# Antibody variants against the YtzC protein

A leucine near the end of a helix marked the site on YtzC, a protein from Bacillales: the starting antibody Fv touched both its side chain and its backbone. The structures here were modelled, so every effect on binding is a prediction, not a measurement.

Target: MATRKSMDDFFQQCEDVIRFAQNEYNEANKQEHYNNDNYTEALNKIEETYNDLTGLAHSANGQQREQLHRMRLQLQQIQNSMILLDQ

Starting Fv: VH: QITLKESGPTLVKPTQTLTLTCSFSGFSLSTPGIAVGWIRQPPGKALEWLALITSRDYKVHTTSLKTRLTISKDTSKNQVVLTMTNMDPVDTATYYCARLLLDPDTDAIFYDIWGQGTTVTVSS VL: ELVLTQPPSVSAAPGQKVTISCSGSSTDFAYNKVSWYQQLPGTAPKLLIYDNNKRPSGIPDRFSGSKSGTSATLGITGLQTGDEADYYCGTPVGLHAQWVFGGGTELTVL

Predicted complex (target, then binder):
């Protein structure tokens, strides 16, 4: 498998997880909630993705490592918001 | 007035289990943007973060003590409980509970209000 | 893992200015938001600064914070003998609001 393509696919997957989590965070802030299945799914995906990013940093070049750092911080920030906000 | 207060035994023997209770008032763990954490400080040493529990029952423990720590809450009583197994003299410290707050304007998190602390000595 | 390094001690005369540094062991720290805590002798820590440079209500403006690169700085002007305390920086690390504190700095006002 081509490592370059695998890295690009992973960056896209990370961006999709961030977008999903941001959407669920925004929806939770708008409403009284009774069922949090998508919220829990977003939290789980954030954790999986964060761990994958940490593992990939060792094989990344300088520009890729900088992008991985920014994505990890985005995931950290949104997860902290999500675990502290219980709508 | 927001307050937190730690309670529990002040003397524990080696190998025993320590149970500490954080009783708080002026806020509820059902309030958005709030969690309760535990921090300890050995005599003359630095602050050491131990654990956190959120309103959604997310529980986080410092990695080095993960197998020894349990954290739980009773929202109706405004209490958080920390349990630490297999106590050793090196665990002698002042134990604090503190409120973790999320600032909605900046998404910053920080410990804004602390309890007075309770000193636990582990000795034969 | 992230280690926050602070000088063990600093000192200055009443009325003077002092700074206390907090250096992160990881380049990721450049993006972190730092809070500062004052611990007066025999008391619990108290929040002084959050979000790198913001003061909670009741903290006088002679306390300030800044952050540049992998270093955060607490500044105290117009030193008073009541400022003698230990000062800690802290920041979240990783996921789940995990946390780390610096080793602390003892401020002596001579």
């Amino acid at each position: 498998m081509a490592t370059r393509k695998s890295m690009d696919d992973f960056f896209q997957q990370c961006e999709d997880v961030i977008r999903f989590a941001q959407n669920e965070y925004n929806e939770a802030n708008k409403q009284e909630h009774y069922n949090n299945d998508n919220y829990t799914e977003a939290l789980n995906k954030i954790e999986e993705t964060y761990n994958d990013l940490t593992g990939l940093a060792h094989s990344a070049n300088g520009q890729q490592r900088e992008q991985l750092h920014r994505m990890r911080l985005q995931l950290q920030q949104i997860q902290n918001s999500m675990i502290l906000l219980d709508q | 007035q927001i307050t937190l207060k730690e309670s529990g035994p002040t003397l524990v023997k080696p190998t025993q289990t320590l149970t500490l209770t954080c009783s708080f008032s002026g806020f509820s763990l059902s309030t958005p943007g709030i969690a309760v954490g535990w921090i300890r400080q050995p005599p003359g040493k630095a602050l050491e973060w131990l654990a956190l529990i959120t309103s959604r029952d997310y529980k986080v423990h410092t990695t080095s003590l993960k197998t020894r720590l349990t954290i739980s809450k009773d929202t109706s009583k405004n209490q958080v409980v920390l349990t630490m197994t297999n106590m050793d003299p090196v665990d002698t410290a002042t134990y604090y509970c503190a409120r973790l707050l999320l600032d909605p304007d900046t998404d910053a998190i920080f410990y804004d209000i602390w309890g007075q602390g309770t000193t636990v000595t582990v000795s034969s | 893992e992230l280690v926050l390094t602070q000088p063990p001690s600093v000192s200055a005369a009443p009325g003077q200015k002092v700074t206390i540094s907090c250096s992160g062991s990881s380049t990721d720290f450049a993006y972190n938001k730092v809070s500062w805590y004052q611990q007066l002798p025999g008391t619990a820590p108290k929040l002084l600064i959050y979000d790198n440079n913001k003061r909670p209500s009741g903290i006088p403006d002679r306390f300030s914070g800044s952050k540049s690169g992998t270093s955060a700085t607490l500044g105290i002007t117009g030193l008073q003998t009541g400022d003698e305390a230990d000062y800690y920086c802290g920041t979240p690390v990783g996921l789940h609001a995990q946390w780390v504190f610096g080793g602390g700095t003892e401020l002596t006002v001579l």

Numbering runs sequentially along each chain. Antibody residues carry VH or VL, and all others are the target's. Initially, VH gathered around that leucine, Leu84, and its neighbours Ile83 and Asp86, while VL lay along the helix from His69 to Asn80 and reached Glu47 and Tyr50.

(1) VL P92Y replaced a CDR-L3 proline that grazed Gln76 and Asn80. Following this substitution, the Fv was predicted to bind more weakly than the start. No reliable pose emerged; perhaps the aromatic ring needed too much room.

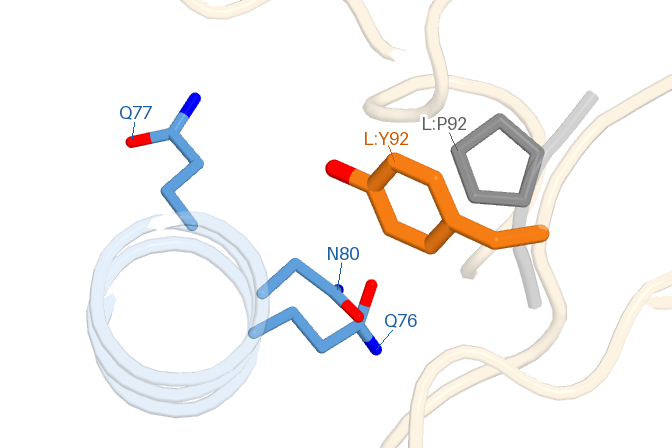
VL P92Y near Gln76 and Asn80, with the old side chain gray, the new one orange and target residues blue. Only one of the repeated predictions is pictured each time, with dashes for its possible hydrogen bonds; the text goes by what most predictions agree on, which may be fewer bonds.

(2) VL H96S removed a histidine that hydrogen-bonded to Glu47 and, through its backbone, to Gln79. With serine, computed binding came out weaker than for the start. The pose was uncertain, but serine was probably too short to reach Glu47.

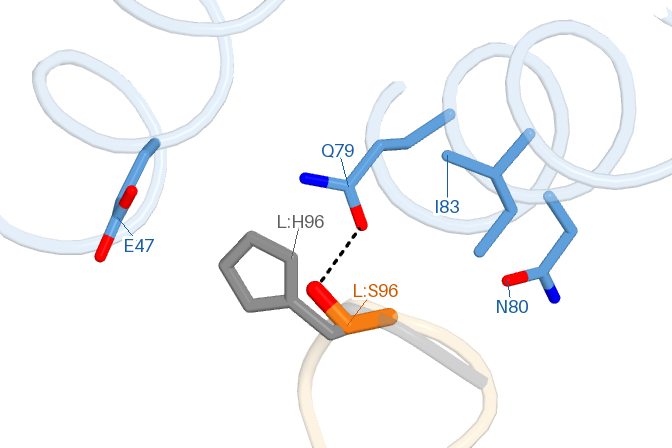
VL H96S near Glu47 and Gln79.

(3) VL G94W changed a glycine whose backbone hydrogen-bonded to Gln76. One would expect this mutant to bind less tightly than the start. It could not be placed reliably, possibly because tryptophan crowded a close approach between loop and helix.

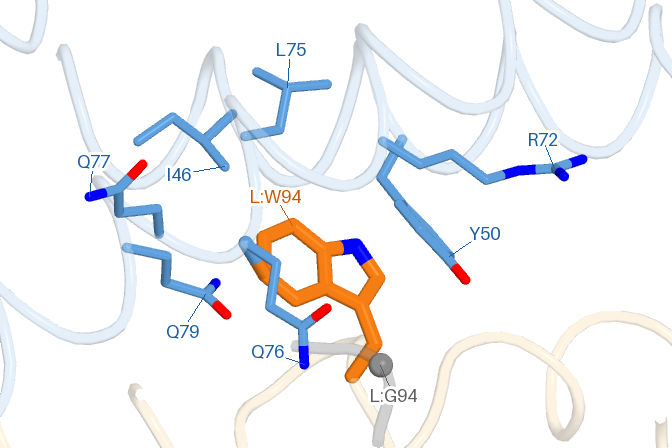
VL G94W with Tyr50, Leu75 and Gln76.

(4) VH I109V shortened a residue resting on Asn80 and Leu84, while VL L95Y enlarged one touching Glu47, Tyr50, Gln76 and Gln79. Following both, the Fv was predicted to bind more weakly than the start. Without a dependable pose, lost packing and added bulk were both plausible causes.

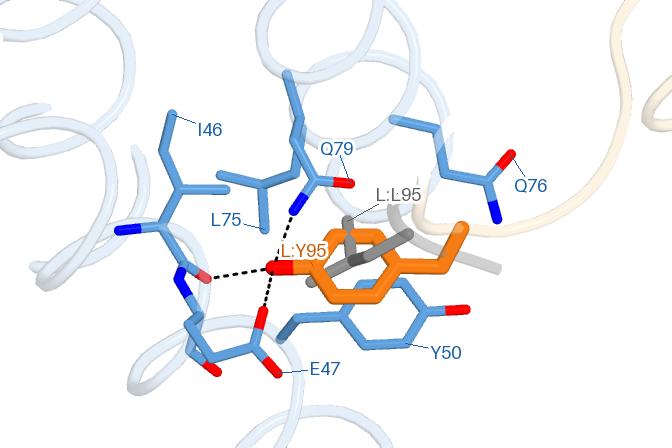
VL L95Y with Glu47, Tyr50 and Gln79.

(5) VH P104L replaced a CDR-H3 proline that had no lasting target contact. With leucine, modelled binding came out stronger than for the start, making this the best design so far. The leucine brushed Tyr25, Asn29 and Leu85, and VH Pro32 gained packing against Gln87. Such light contacts suggested that releasing proline's backbone constraint also mattered.

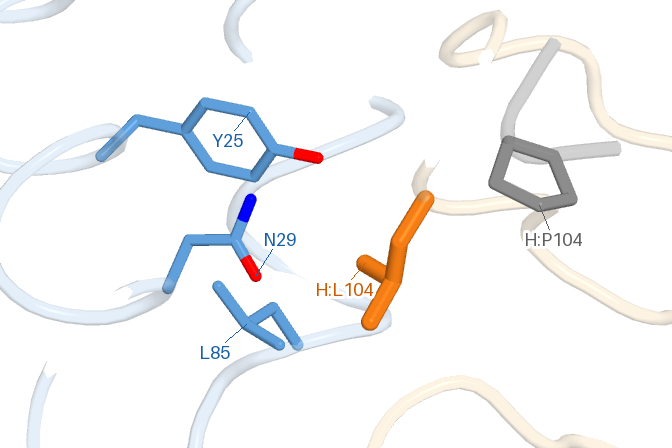
VH P104L near Tyr25, Asn29 and Leu85.

(6) VH G33D altered the CDR-H1 glycine that shared a backbone-to-backbone hydrogen bond with Leu84. The mutant was expected to bind far less tightly than the best design so far. No convincing pose was found. A carboxylate beside Leu84 and Leu85 would probably shed water without gaining a polar partner.

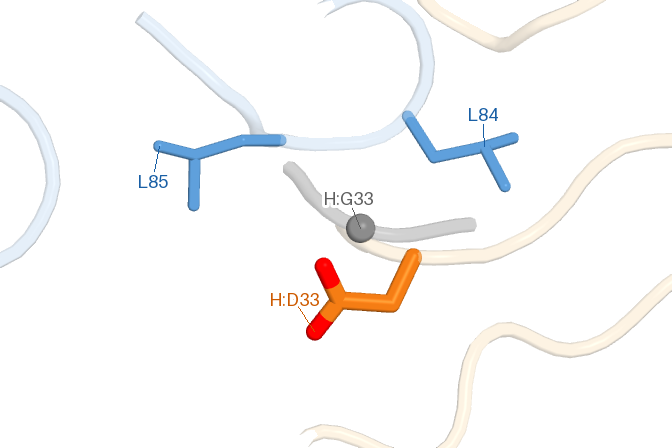
VH G33D beside Leu84 and Leu85.

(7) VH L100R and VL Y31R replaced a leucine lying against Leu84 and a tyrosine lying against Arg70 and Leu73. Following these substitutions, predicted binding was far weaker. The pose was unresolved, though either arginine could have been costly, since both brought charge toward leucines and one also toward Arg70.

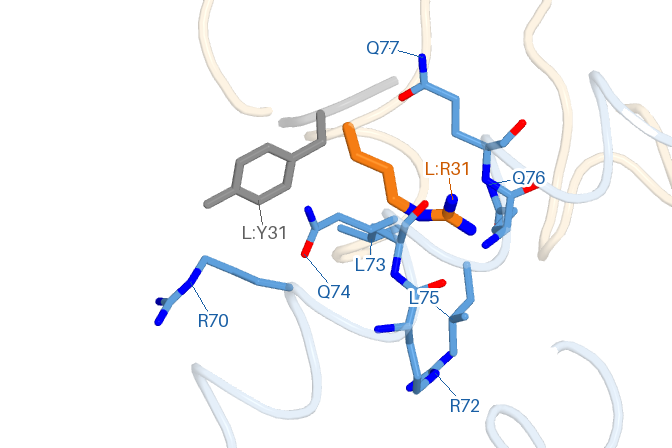
VL Y31R laid onto the earlier design's pose, near Arg70 and Leu73.

(8) VL A97S added a hydroxyl to a residue whose backbone hydrogen-bonded to Asn80. With serine, computed binding came out about equal to the best design so far, and alanine stayed. The bond survived, presumably because it needed no particular side chain. VL Gly94 switched its backbone bond from Gln76 to Asn80, VL His96 also bonded to Asn80, and VH Leu104 settled against Asn29.

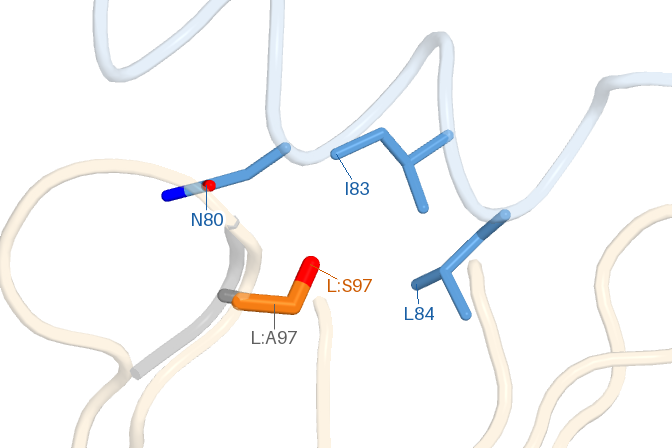
VL A97S near Asn80, Ile83 and Leu84.

(9) VH G33A added a methyl group to the glycine bonded to Leu84, and VL L95I reshaped the leucine touching Glu47, Tyr50, Gln76 and Gln79. One would expect this mutant to bind less tightly than the best design so far. The Leu84 bond persisted, but the isoleucine lost Glu47. Although VH Leu102 gained Leu85 and VL Gly94 bonded to Asn80, extra bulk near either backbone may have fitted poorly.

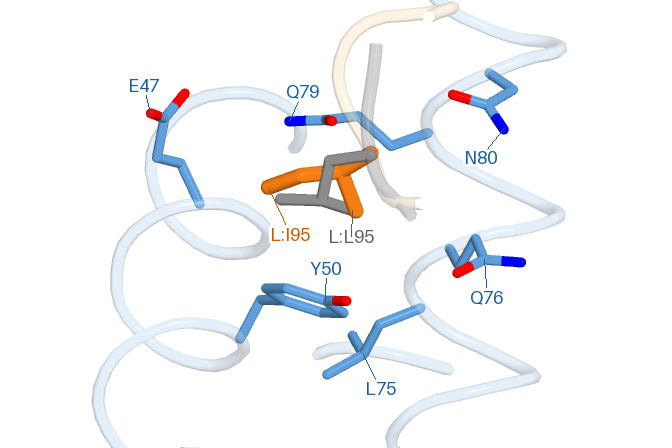
VL L95I with Glu47, Tyr50 and Gln76.

(10) VL N32Q lengthened a residue skimming Leu73 and Gln76, and VL P92V replaced the proline skimming Gln76 and Asn80. Following the pair, the Fv was predicted to bind more strongly, and both joined VH Leu104 in the best design so far. The glutamine only grazed Gln76, and the valine Asn80. However, the backbones of VL Gly94 and VL His96 bonded to Asn80, the former leaving Gln76. The loop may have seated better, though similar bonds had brought no gain in mutant 8.

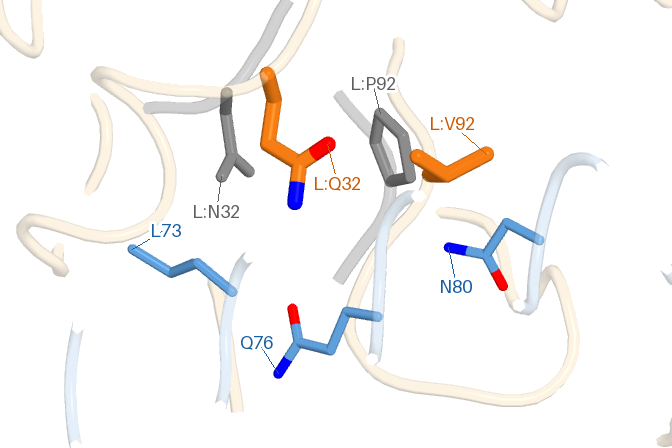
VL P92V and VL N32Q near Leu73, Gln76 and Asn80.

(11) VH L102W enlarged a CDR-H3 leucine nestled among Tyr25, Ser81, Leu84 and Leu85. With tryptophan, modelled binding came out weaker than for the best design so far. The pose shifted, and the ring touched Asn80 instead of Tyr25. VH Thr54 gained contacts with Ile83 and Leu84, but VH Asp107 lost its hydrogen bond to Tyr25, VH Ile109 left Asn80, and VH Pro32 left Gln87. The ring apparently fitted at its neighbours' expense.

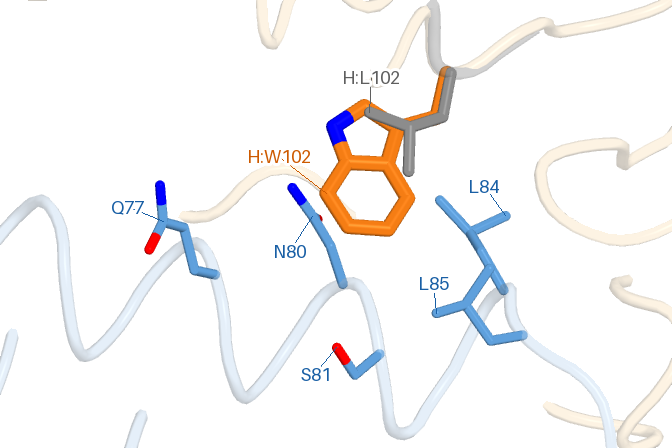
VH L102W near Asn80, Ser81 and Leu84, with the old binder laid onto the new pose.

(12) VH G33M changed the glycine bonded to Leu84, and VL L95Q the leucine against Tyr50, Gln76 and Gln79. The mutant was expected to bind less tightly than the best design so far. Methionine kept the backbone bond and reached Leu85, while glutamine touched Tyr50 and hydrogen-bonded to Glu47 and Gln79. VL His96, however, lost its backbone bond to Gln79. New polar bonds may not have repaid the cost of removing water.

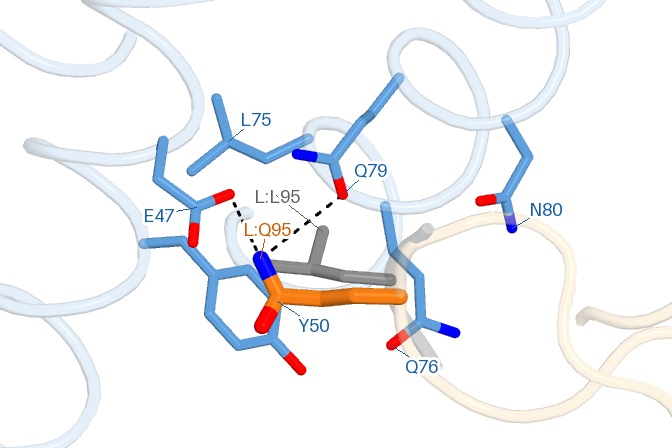
VL L95Q with Glu47, Tyr50 and Gln79.

(13) VH L104T replaced the leucine resting on Asn29, and VL Q32L the glutamine grazing Gln76. Following these substitutions, predicted binding was stronger, and both were carried forward. Threonine still met Asn29, while the new leucine made no persistent contact. The contacts did not explain the gain, and neither substitution could be credited alone.

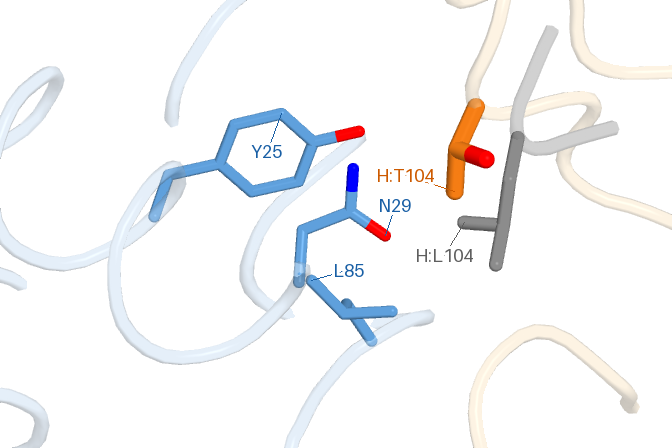
VH L104T near Tyr25 and Asn29.

(14) VH R56L removed an arginine that touched Asp86 and Gln87 and bonded to the latter's backbone, while VH L102F enlarged the leucine among Tyr25, Ser81, Leu84 and Leu85. With both, computed binding came out far weaker than for the best design so far. No trustworthy pose remained. Losing positive charge beside Asp86 could have hurt, as could aromatic bulk like that in mutant 11.

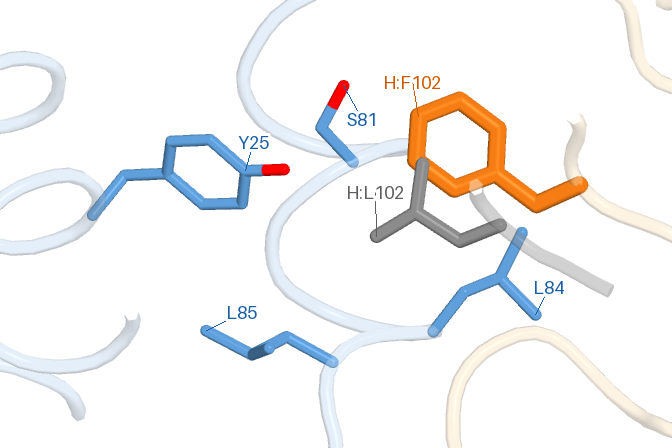
VH L102F among Tyr25, Ser81, Leu84 and Leu85.

(15) VH G33V and VL G94Y replaced glycines whose backbones bonded to Leu84 and Asn80, respectively. One would expect this mutant to bind far less tightly than the best design so far. Its placement was uncertain, but crowding at these close approaches would fit the earlier results at both positions.

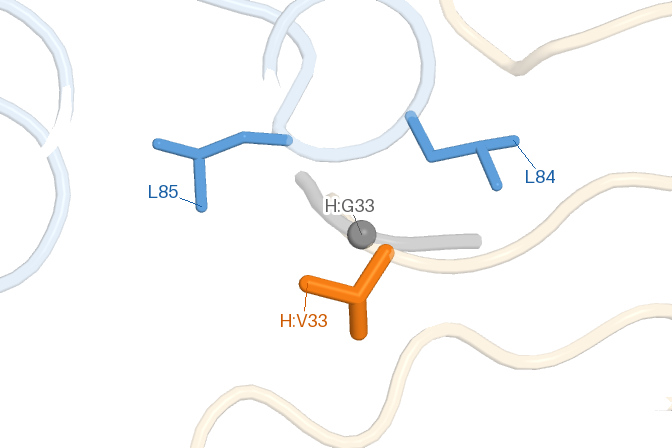
VH G33V beside Leu84 and Leu85.

(16) VH V60Y replaced a CDR-H2 valine with no regular target contact. Following this substitution, the Fv was predicted to bind more strongly, and tyrosine was kept. It packed against Ile83, probably spanning a gap that valine could not. VH Tyr58 gained packing and a hydrogen bond with Asp86, and VH Arg56 traded its Gln87 bond for a salt bridge to Asp86, although VH Leu102 lost Leu85.

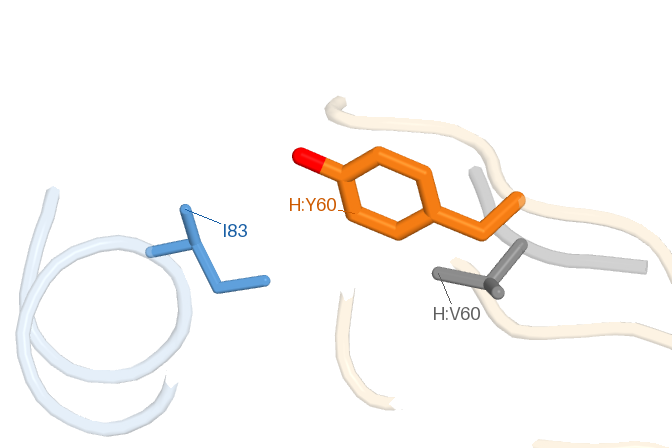
VH V60Y beside Ile83.

Mutant 16 was the best overall, with a confidently modelled interface and predicted binding far stronger than the start's. Its net substitutions were VH V60Y, VH P104T, VL N32L and VL P92V.

Final Fv: VH: QITLKESGPTLVKPTQTLTLTCSFSGFSLSTPGIAVGWIRQPPGKALEWLALITSRDYKYHTTSLKTRLTISKDTSKNQVVLTMTNMDPVDTATYYCARLLLDTDTDAIFYDIWGQGTTVTVSS VL: ELVLTQPPSVSAAPGQKVTISCSGSSTDFAYLKVSWYQQLPGTAPKLLIYDNNKRPSGIPDRFSGSKSGTSATLGITGLQTGDEADYYCGTVVGLHAQWVFGGGTELTVL

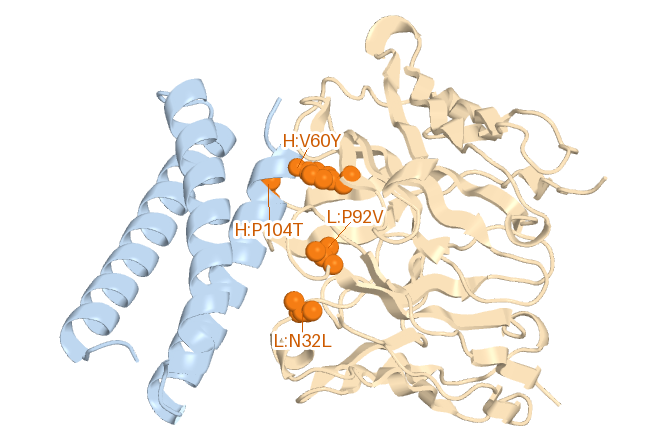
The final complex, with the target pale blue, the binder pale orange and side chains that differ from the start as orange spheres.

The predictions favored an aliphatic cradle for Leu84, built from VH Leu100, VH Leu102 and VH Ile109, with VH Gly33 bonding to its backbone. Nearby, they favored tyrosine at VH 60 against Ile83, alongside VH Arg56 and VH Tyr58 as polar partners for Asp86. At VH 104, leucine did better than proline, and threonine did better still as part of a pair.

In VL, they favored a CDR-L3 backbone close to Asn80, with a compact residue at position 92, glycine at 94, leucine at 95 against Tyr50, and histidine at 96 reaching Glu47. They argued against charge beside Leu84, side chains on either contact glycine, and aromatic bulk at VL 92 or VH 102. The one added ring that helped replaced a residue that had not been engaging the target.